Target, the ATP-binding component of a putative ABC transport protein from an unclassified Rhodococcus: MLIARALMPEPKLLLLDEPSTGLDLAAREQLLTALDQVRRENPRLASVLVTHHIEEIPASTTHAILIRRGQVLAQGPIGEVLTSVRISECFEHGIEISAHHGRWAARALASV

Starting minibinder: GPLGPRIAAVHFSPEMSEAQRDRFKDAVAEYVAALERAGRLSSRVFNGPEDADDAIEELERRARRQ

Here is the predicted structure of the unmutated complex.
Amino acid sequence: MLIARALMPEPKLLLLDEPSTGLDLAAREQLLTALDQVRRENPRLASVLVTHHIEEIPASTTHAILIRRGQVLAQGPIGEVLTSVRISECFEHGIEISAHHGRWAARALASV
Amino acid sequence: GPLGPRIAAVHFSPEMSEAQRDRFKDAVAEYVAALERAGRLSSRVFNGPEDADDAIEELERRARRQ
């Protein structure tokens, strides 16, 4: 997928549905950095990235919606939504998450 | 289904009012839920209208089409 081509008509909305699927680590990071830059350079652009991997959330992201079985479990400012408790509830598995400079990491907890 | 839970990582336009932000969130959730029920995952780019209300309406329309 080419983000630059998507921006040529000057859209007001960009939705990326699992755009990192199949990318290696370096390519994924380049895509997310490019999206951060697009958001910074286009302040009027609303955008959404949909993923099931917390590590694929761009640093520029301000809000999150957790969706399970077609229902919203939580939504709001990203730091209030992406907590270990809420992510564990959403994915039905013990998961510890951490954040560094707007980027998120997840680790499964040992089974209890 | 086989796709499991989803995270929608959202960046609002600074020009959106709180009411527009709420409507946008609802439209995104409906769209993602429709994709989940259909078992479809694909990258999509929407060329939305010039203002927030038109962009929200376009997303709502696409959610109904899924």

All structures and effects on binding described here are computed predictions, not measurements.

## Position 9

What happens on changing alanine 9 to tyrosine in the binder's first strand?

Result: The edit is predicted to stabilize the complex and is kept. Ala9 touches the target's Ile57 and Thr61. Tyr9 also reaches residues including Pro58, Ala64, Ile78 and Leu82, and hydrogen bonds to the Ile54 backbone. The ring probably fills a largely nonpolar space that alanine leaves empty.

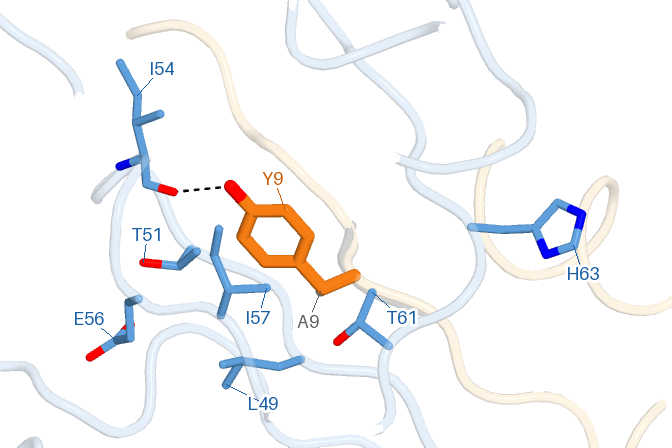
Alanine 9 to tyrosine, with the old side chain gray, the new one orange, and target residues including Ile54 and Ile57 blue. Throughout, dashed lines are the polar contacts of just the one model drawn; only those that persist from model to model count as bonds in the text.

## Position 6

What does changing arginine 6 to glutamate, on the same strand, do?

Result: This variant is predicted to destabilize the complex, so Arg6 stays. A salt bridge with the target's Glu18 gives way to neighboring negative charges, which probably repel. Contact with target Val50 also disappears.

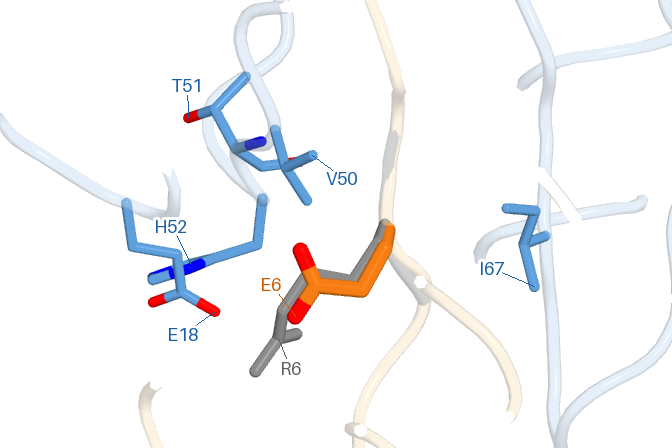
Arginine 6 to glutamate, with target Glu18, Val50 and His52.

## Positions 6, 9, 12 and 31

How does the binder fare with arginine 6 to glutamine, tyrosine 9 to leucine, phenylalanine 12 to serine and tyrosine 31 to glutamine?

Result: Strong destabilization is predicted, and the edits are dropped. The variant cannot be placed reliably, so its contacts are unknown. Removing three aromatic rings and the charge that pairs with target Glu18 may contribute.

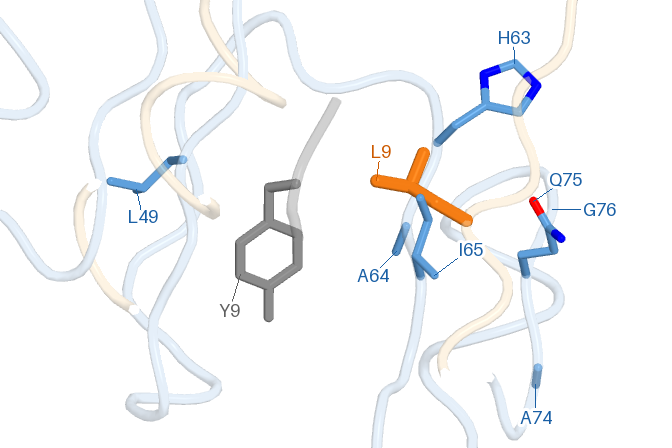
Tyrosine 9 to leucine, with the variant overlaid on the earlier pose beside target Leu49, His63 and Ile65.

## Position 29

What follows from changing alanine 29 to serine in the binder's first helix?

Result: Predicted stability is about the same, and Ala29 stays. Alanine rests against the target's Ile65, whereas the more polar serine only grazes it, suggesting that this small contact contributes little.

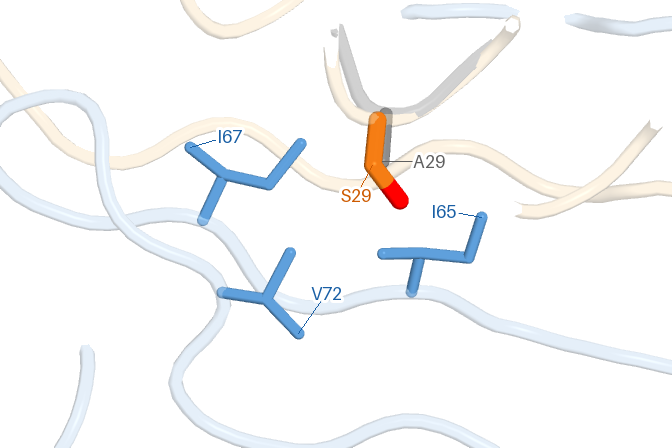
Alanine 29 to serine, with target Ile65, Ile67 and Val72.

## Positions 11 and 50

What about histidine 11 to glutamate in the first strand, with glutamate 50 to arginine in a loop?

Result: The pair leaves predicted stability essentially unchanged and is not kept. Glu11 preserves the backbone pairing with target Ser47 and trades a hydrogen bond to Ser60 for bonds to Thr62. Arg50 loses a backbone hydrogen bond to target Lys12. Gains and losses may cancel.

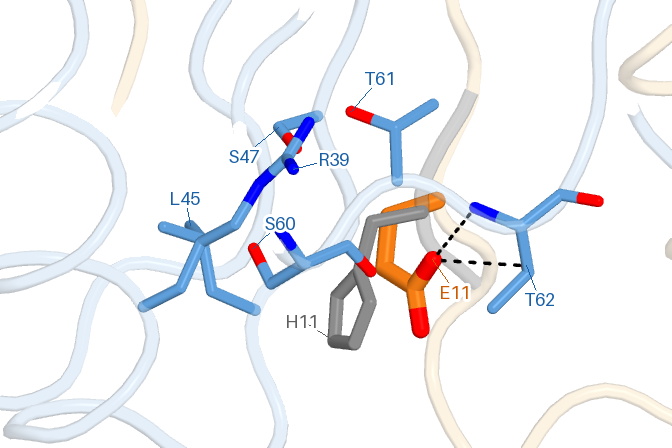
Histidine 11 to glutamate, with target Arg39, Ser60 and Thr62.

## Positions 32 and 44

What comes of valine 32 to histidine in the first helix, plus arginine 44 to isoleucine in the second strand?

Result: Together they are predicted to destabilize the complex greatly, and both are discarded. Val32 sits against the target's Val50 and Ile67, a nonpolar patch that the larger, more polar histidine hardly engages. Ile44 gains contact with target Leu2 and Leu16. Losing the valine is a plausible cause, but neither edit is tested alone.

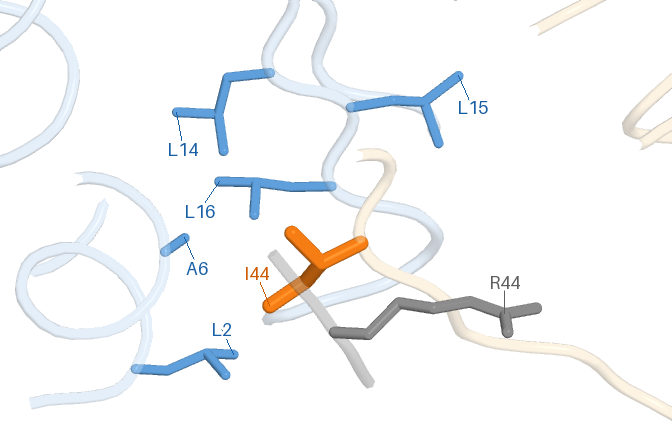
Arginine 44 to isoleucine, with the old binder overlaid on the new pose beside target Leu2 and Leu16.

## Positions 24 and 37

What is the effect of phenylalanine 24 to leucine and arginine 37 to glutamate, both in the first helix?

Result: The complex is predicted to be about as stable, and neither edit is adopted. The smaller Leu24 keeps target Leu13 but no longer reaches Ala46 or Val48. Glu37 gives up only a glancing contact with target Gly70.

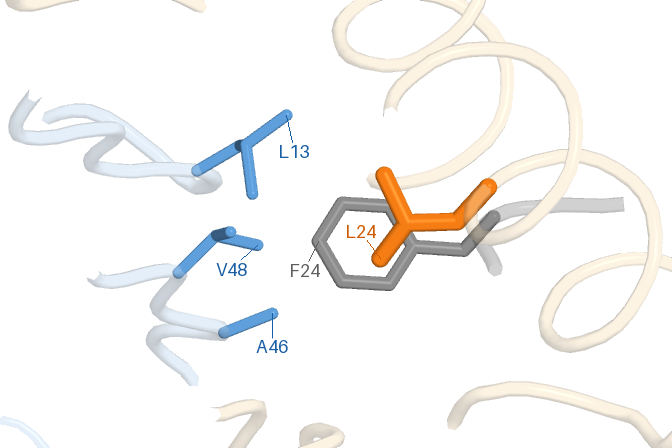
Phenylalanine 24 to leucine, with target Leu13, Ala46 and Val48.

## Positions 25 and 49

How do lysine 25 to leucine in the first helix and proline 49 to leucine in a loop fare?

Result: They are predicted to stabilize the complex greatly, and join Tyr9 in the best design so far. Lys25 touches only the target's Gln75, while Leu25 also covers His63 and Ile65. Leu49 settles against target Lys12, and binder Asp26 gains a hydrogen bond to target Gln75. Burying more nonpolar surface probably helps, though the credit cannot be divided.

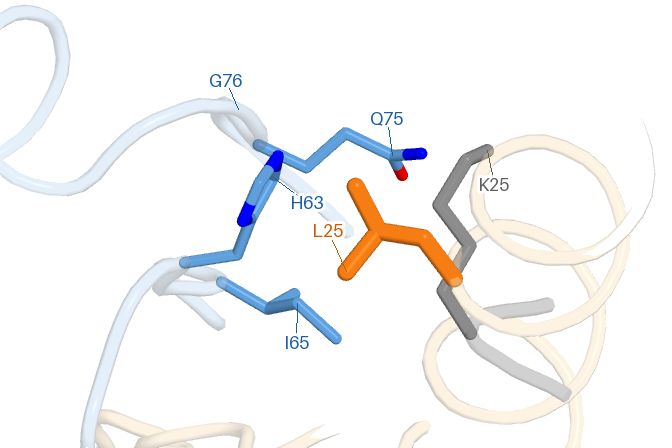
Lysine 25 to leucine, with target His63, Ile65 and Gln75.

## Positions 25 and 45

What happens with leucine 25 to tyrosine and, in the second strand, valine 45 to tyrosine?

Result: A large destabilization is predicted, so neither is kept. Tyr25 meets the same target residues as leucine, and Tyr45 lies against target Ala6 and Leu14. Binder Asp26 loses its bond to target Gln75, and binder Arg6 a salt bridge to target Asp17. The bulkier rings may shift the fit.

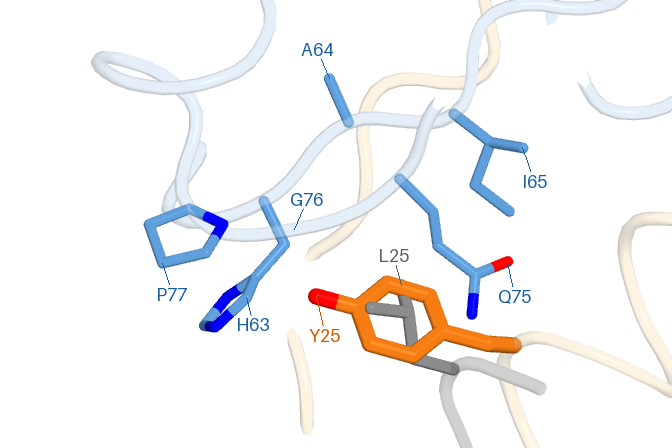
Leucine 25 to tyrosine, with target His63, Ile65 and Gln75.

## Positions 6, 8, 30 and 33

What about arginine 6 to leucine and alanine 8 to glycine in the first strand, with glutamate 30 to aspartate and alanine 33 to histidine in the first helix?

Result: The set is predicted to destabilize the complex strongly and is dropped. Leu6 cannot form arginine's salt bridges with target Asp17 and Glu18, and the more flexible Gly8 has no side chain to lay against target Ile65. These losses may outweigh the new hydrogen bond from His33 to the target's Gly70 backbone.

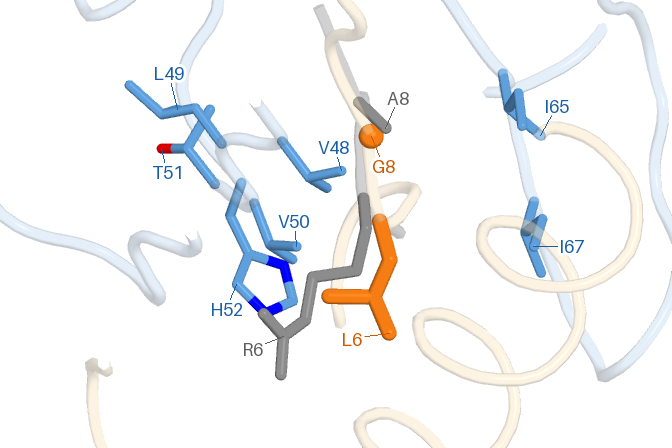
Arginine 6 to leucine and alanine 8 to glycine, with target Val50, His52 and Ile65.

## Position 44

What does arginine 44 to phenylalanine do in the second strand?

Result: Predicted stability hardly moves, and the edit is not adopted. Phe44 keeps the backbone pairing with target Leu15 and lays its ring against Leu13 and Leu15. Binder Phe46 meanwhile loses target Leu13, so one nonpolar contact may simply replace another.

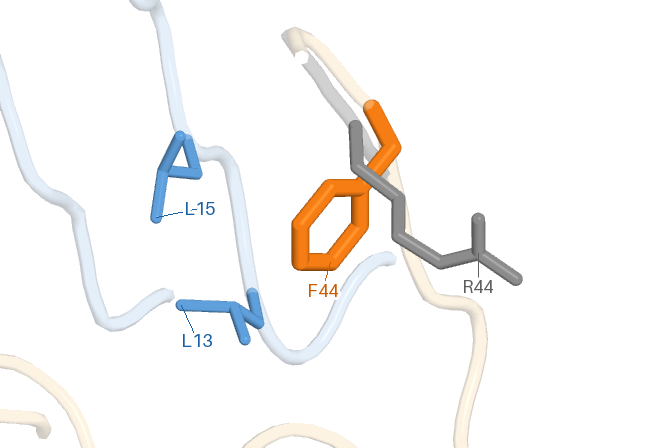
Arginine 44 to phenylalanine, with target Leu13 and Leu15.

## Positions 33, 46, 50 and 52

How does the binder respond to alanine 33 to histidine, phenylalanine 46 to proline, glutamate 50 to phenylalanine and alanine 52 to valine?

Result: This variant is predicted to destabilize the complex greatly and is set aside. In the second strand, Phe46 makes backbone hydrogen bonds with target Lys12 and Leu13. Proline, which lacks an amide hydrogen, makes neither. His33, Phe50 and Val52 bond to the target backbone at Gly70, Leu13 and Pro11 respectively, but disrupted strand pairing may cost more.

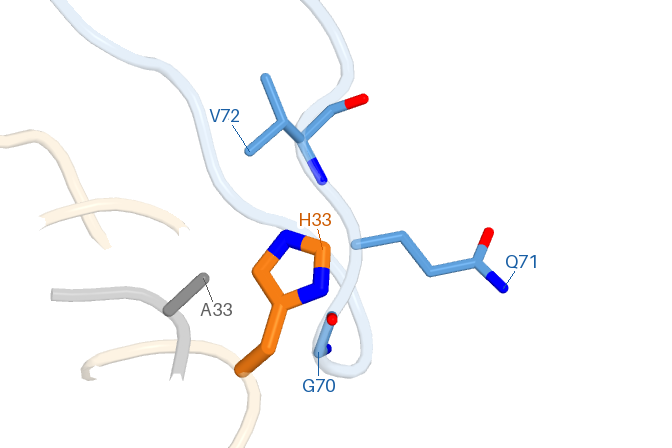
Alanine 33 to histidine, with target Gly70, Gln71 and Val72.

## Position 25

What follows from leucine 25 to phenylalanine?

Result: No clear change in stability is predicted, so Leu25 stays. The ring retains the target's His63, Ile65 and Gln75 and adds Ala64 and Gly76. Since an aromatic ring seems to fit, the earlier setback with two tyrosines may stem from the Tyr25 hydroxyl or from Tyr45.

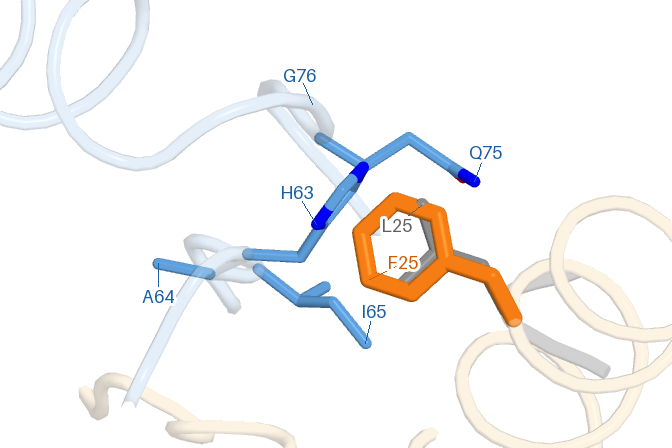
Leucine 25 to phenylalanine, with target His63, Ala64, Ile65 and Gly76.

## Positions 11, 36, 44 and 63

What comes of histidine 11 to leucine, glutamate 36 to leucine, arginine 44 to phenylalanine and alanine 63 to valine?

Result: The combination is predicted to stabilize the complex, and all four are kept. Leu11 loses hydrogen bonds to target Leu45 and Ser60 but still touches Arg39 and Ser60. In the first helix, Leu36 meets the target's nonpolar Ile67 instead of Gly70. Phe44 again covers target Leu13 and Leu15, while Val63 makes no lasting contact. Phe44 alone made little difference, so the gain presumably involves the other edits.

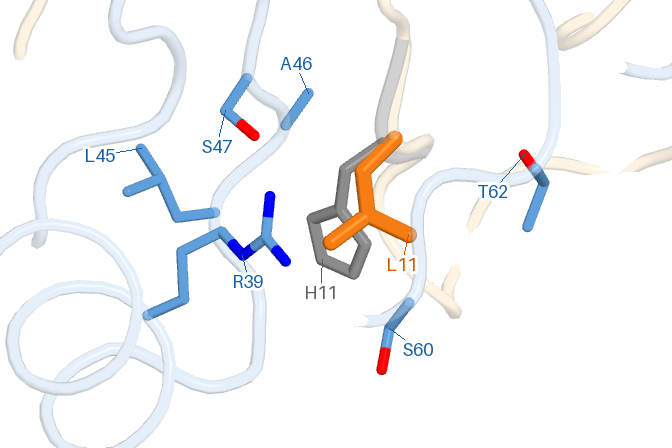
Histidine 11 to leucine, with target Arg39, Ser47 and Ser60.

## Positions 3, 8, 36 and 50

What is the effect of leucine 3 to tyrosine, alanine 8 to serine, leucine 36 to methionine and glutamate 50 to aspartate?

Result: The prediction is a strongly destabilized complex, and the edits are discarded. Tyr3 pairs with the backbone of target Arg69, and the other three keep their partners, so their contacts explain little. Binder Tyr9, next to the now polar Ser8, loses its links to target Ile54 and Ile78, which may matter more.

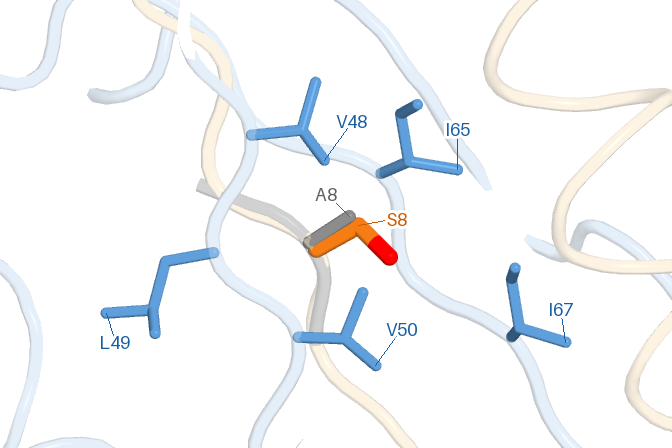
Alanine 8 to serine, with target Val48, Val50 and Ile65.

## Positions 12, 13, 32 and 41

What happens with phenylalanine 12 to leucine, serine 13 to threonine, valine 32 to threonine and leucine 41 to histidine?

Result: These edits are predicted to destabilize the complex and are not kept. In the loop after the first strand, Leu12 still touches target His63, while Thr13 loses a hydrogen bond to target Arg44. Thr32 brings a hydroxyl to the target's Val50 and Ile67, and His41 leaves Val50 while bonding to target Asp17. Poorer nonpolar cover of this patch is one possible cause.

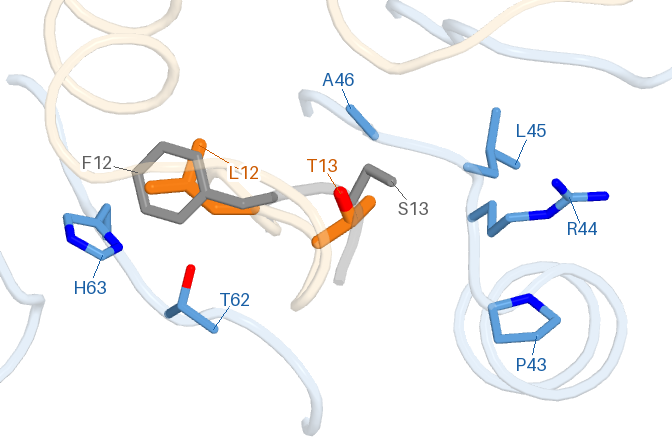
Serine 13 to threonine and phenylalanine 12 to leucine, with target Arg44, Thr62 and His63.

## The resulting design

The best design overall carries Tyr9, Leu11, Leu25, Leu36, Phe44, Leu49 and Val63, and is predicted to form a far more stable complex than the start, with a confidently modelled interface.

Final sequence: GPLGPRIAYVLFSPEMSEAQRDRFLDAVAEYVAALLRAGRLSSFVFNGLEDADDAIEELERRVRRQ

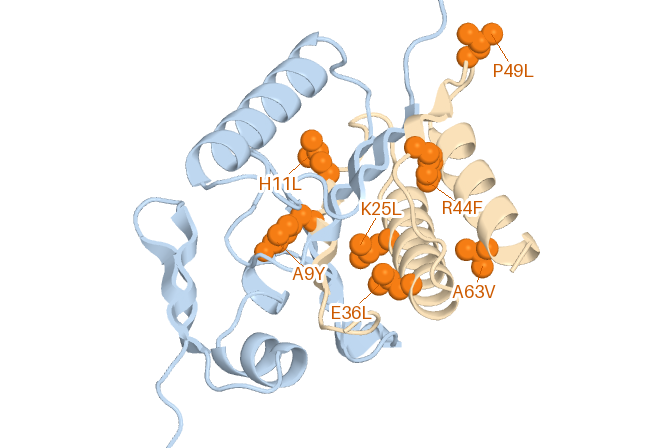
The final complex, with the target pale blue, the binder pale orange, and side chains that differ from the start as orange spheres.

The predictions favor a binder whose two strands pair with the target's backbone. On the first, they favor arginine at position 6 opposite target Glu18, alanine at 8 against target Ile65, and tyrosine at 9 filling the space around target Ile57 and Ile78.

On the binder's first helix, they favor nonpolar side chains: leucine or phenylalanine at 25 over target His63 and Ile65, valine at 32 over Val50 and Ile67, and possibly leucine at 36. Binder positions 11, 24 and 29 appear more tolerant.

The clearest thing to avoid is a negative charge at binder position 6. Less certainly, since the evidence comes from combined edits, the predictions also disfavor glycine or serine at 8, polar residues at 32, and proline at 46 in the second strand.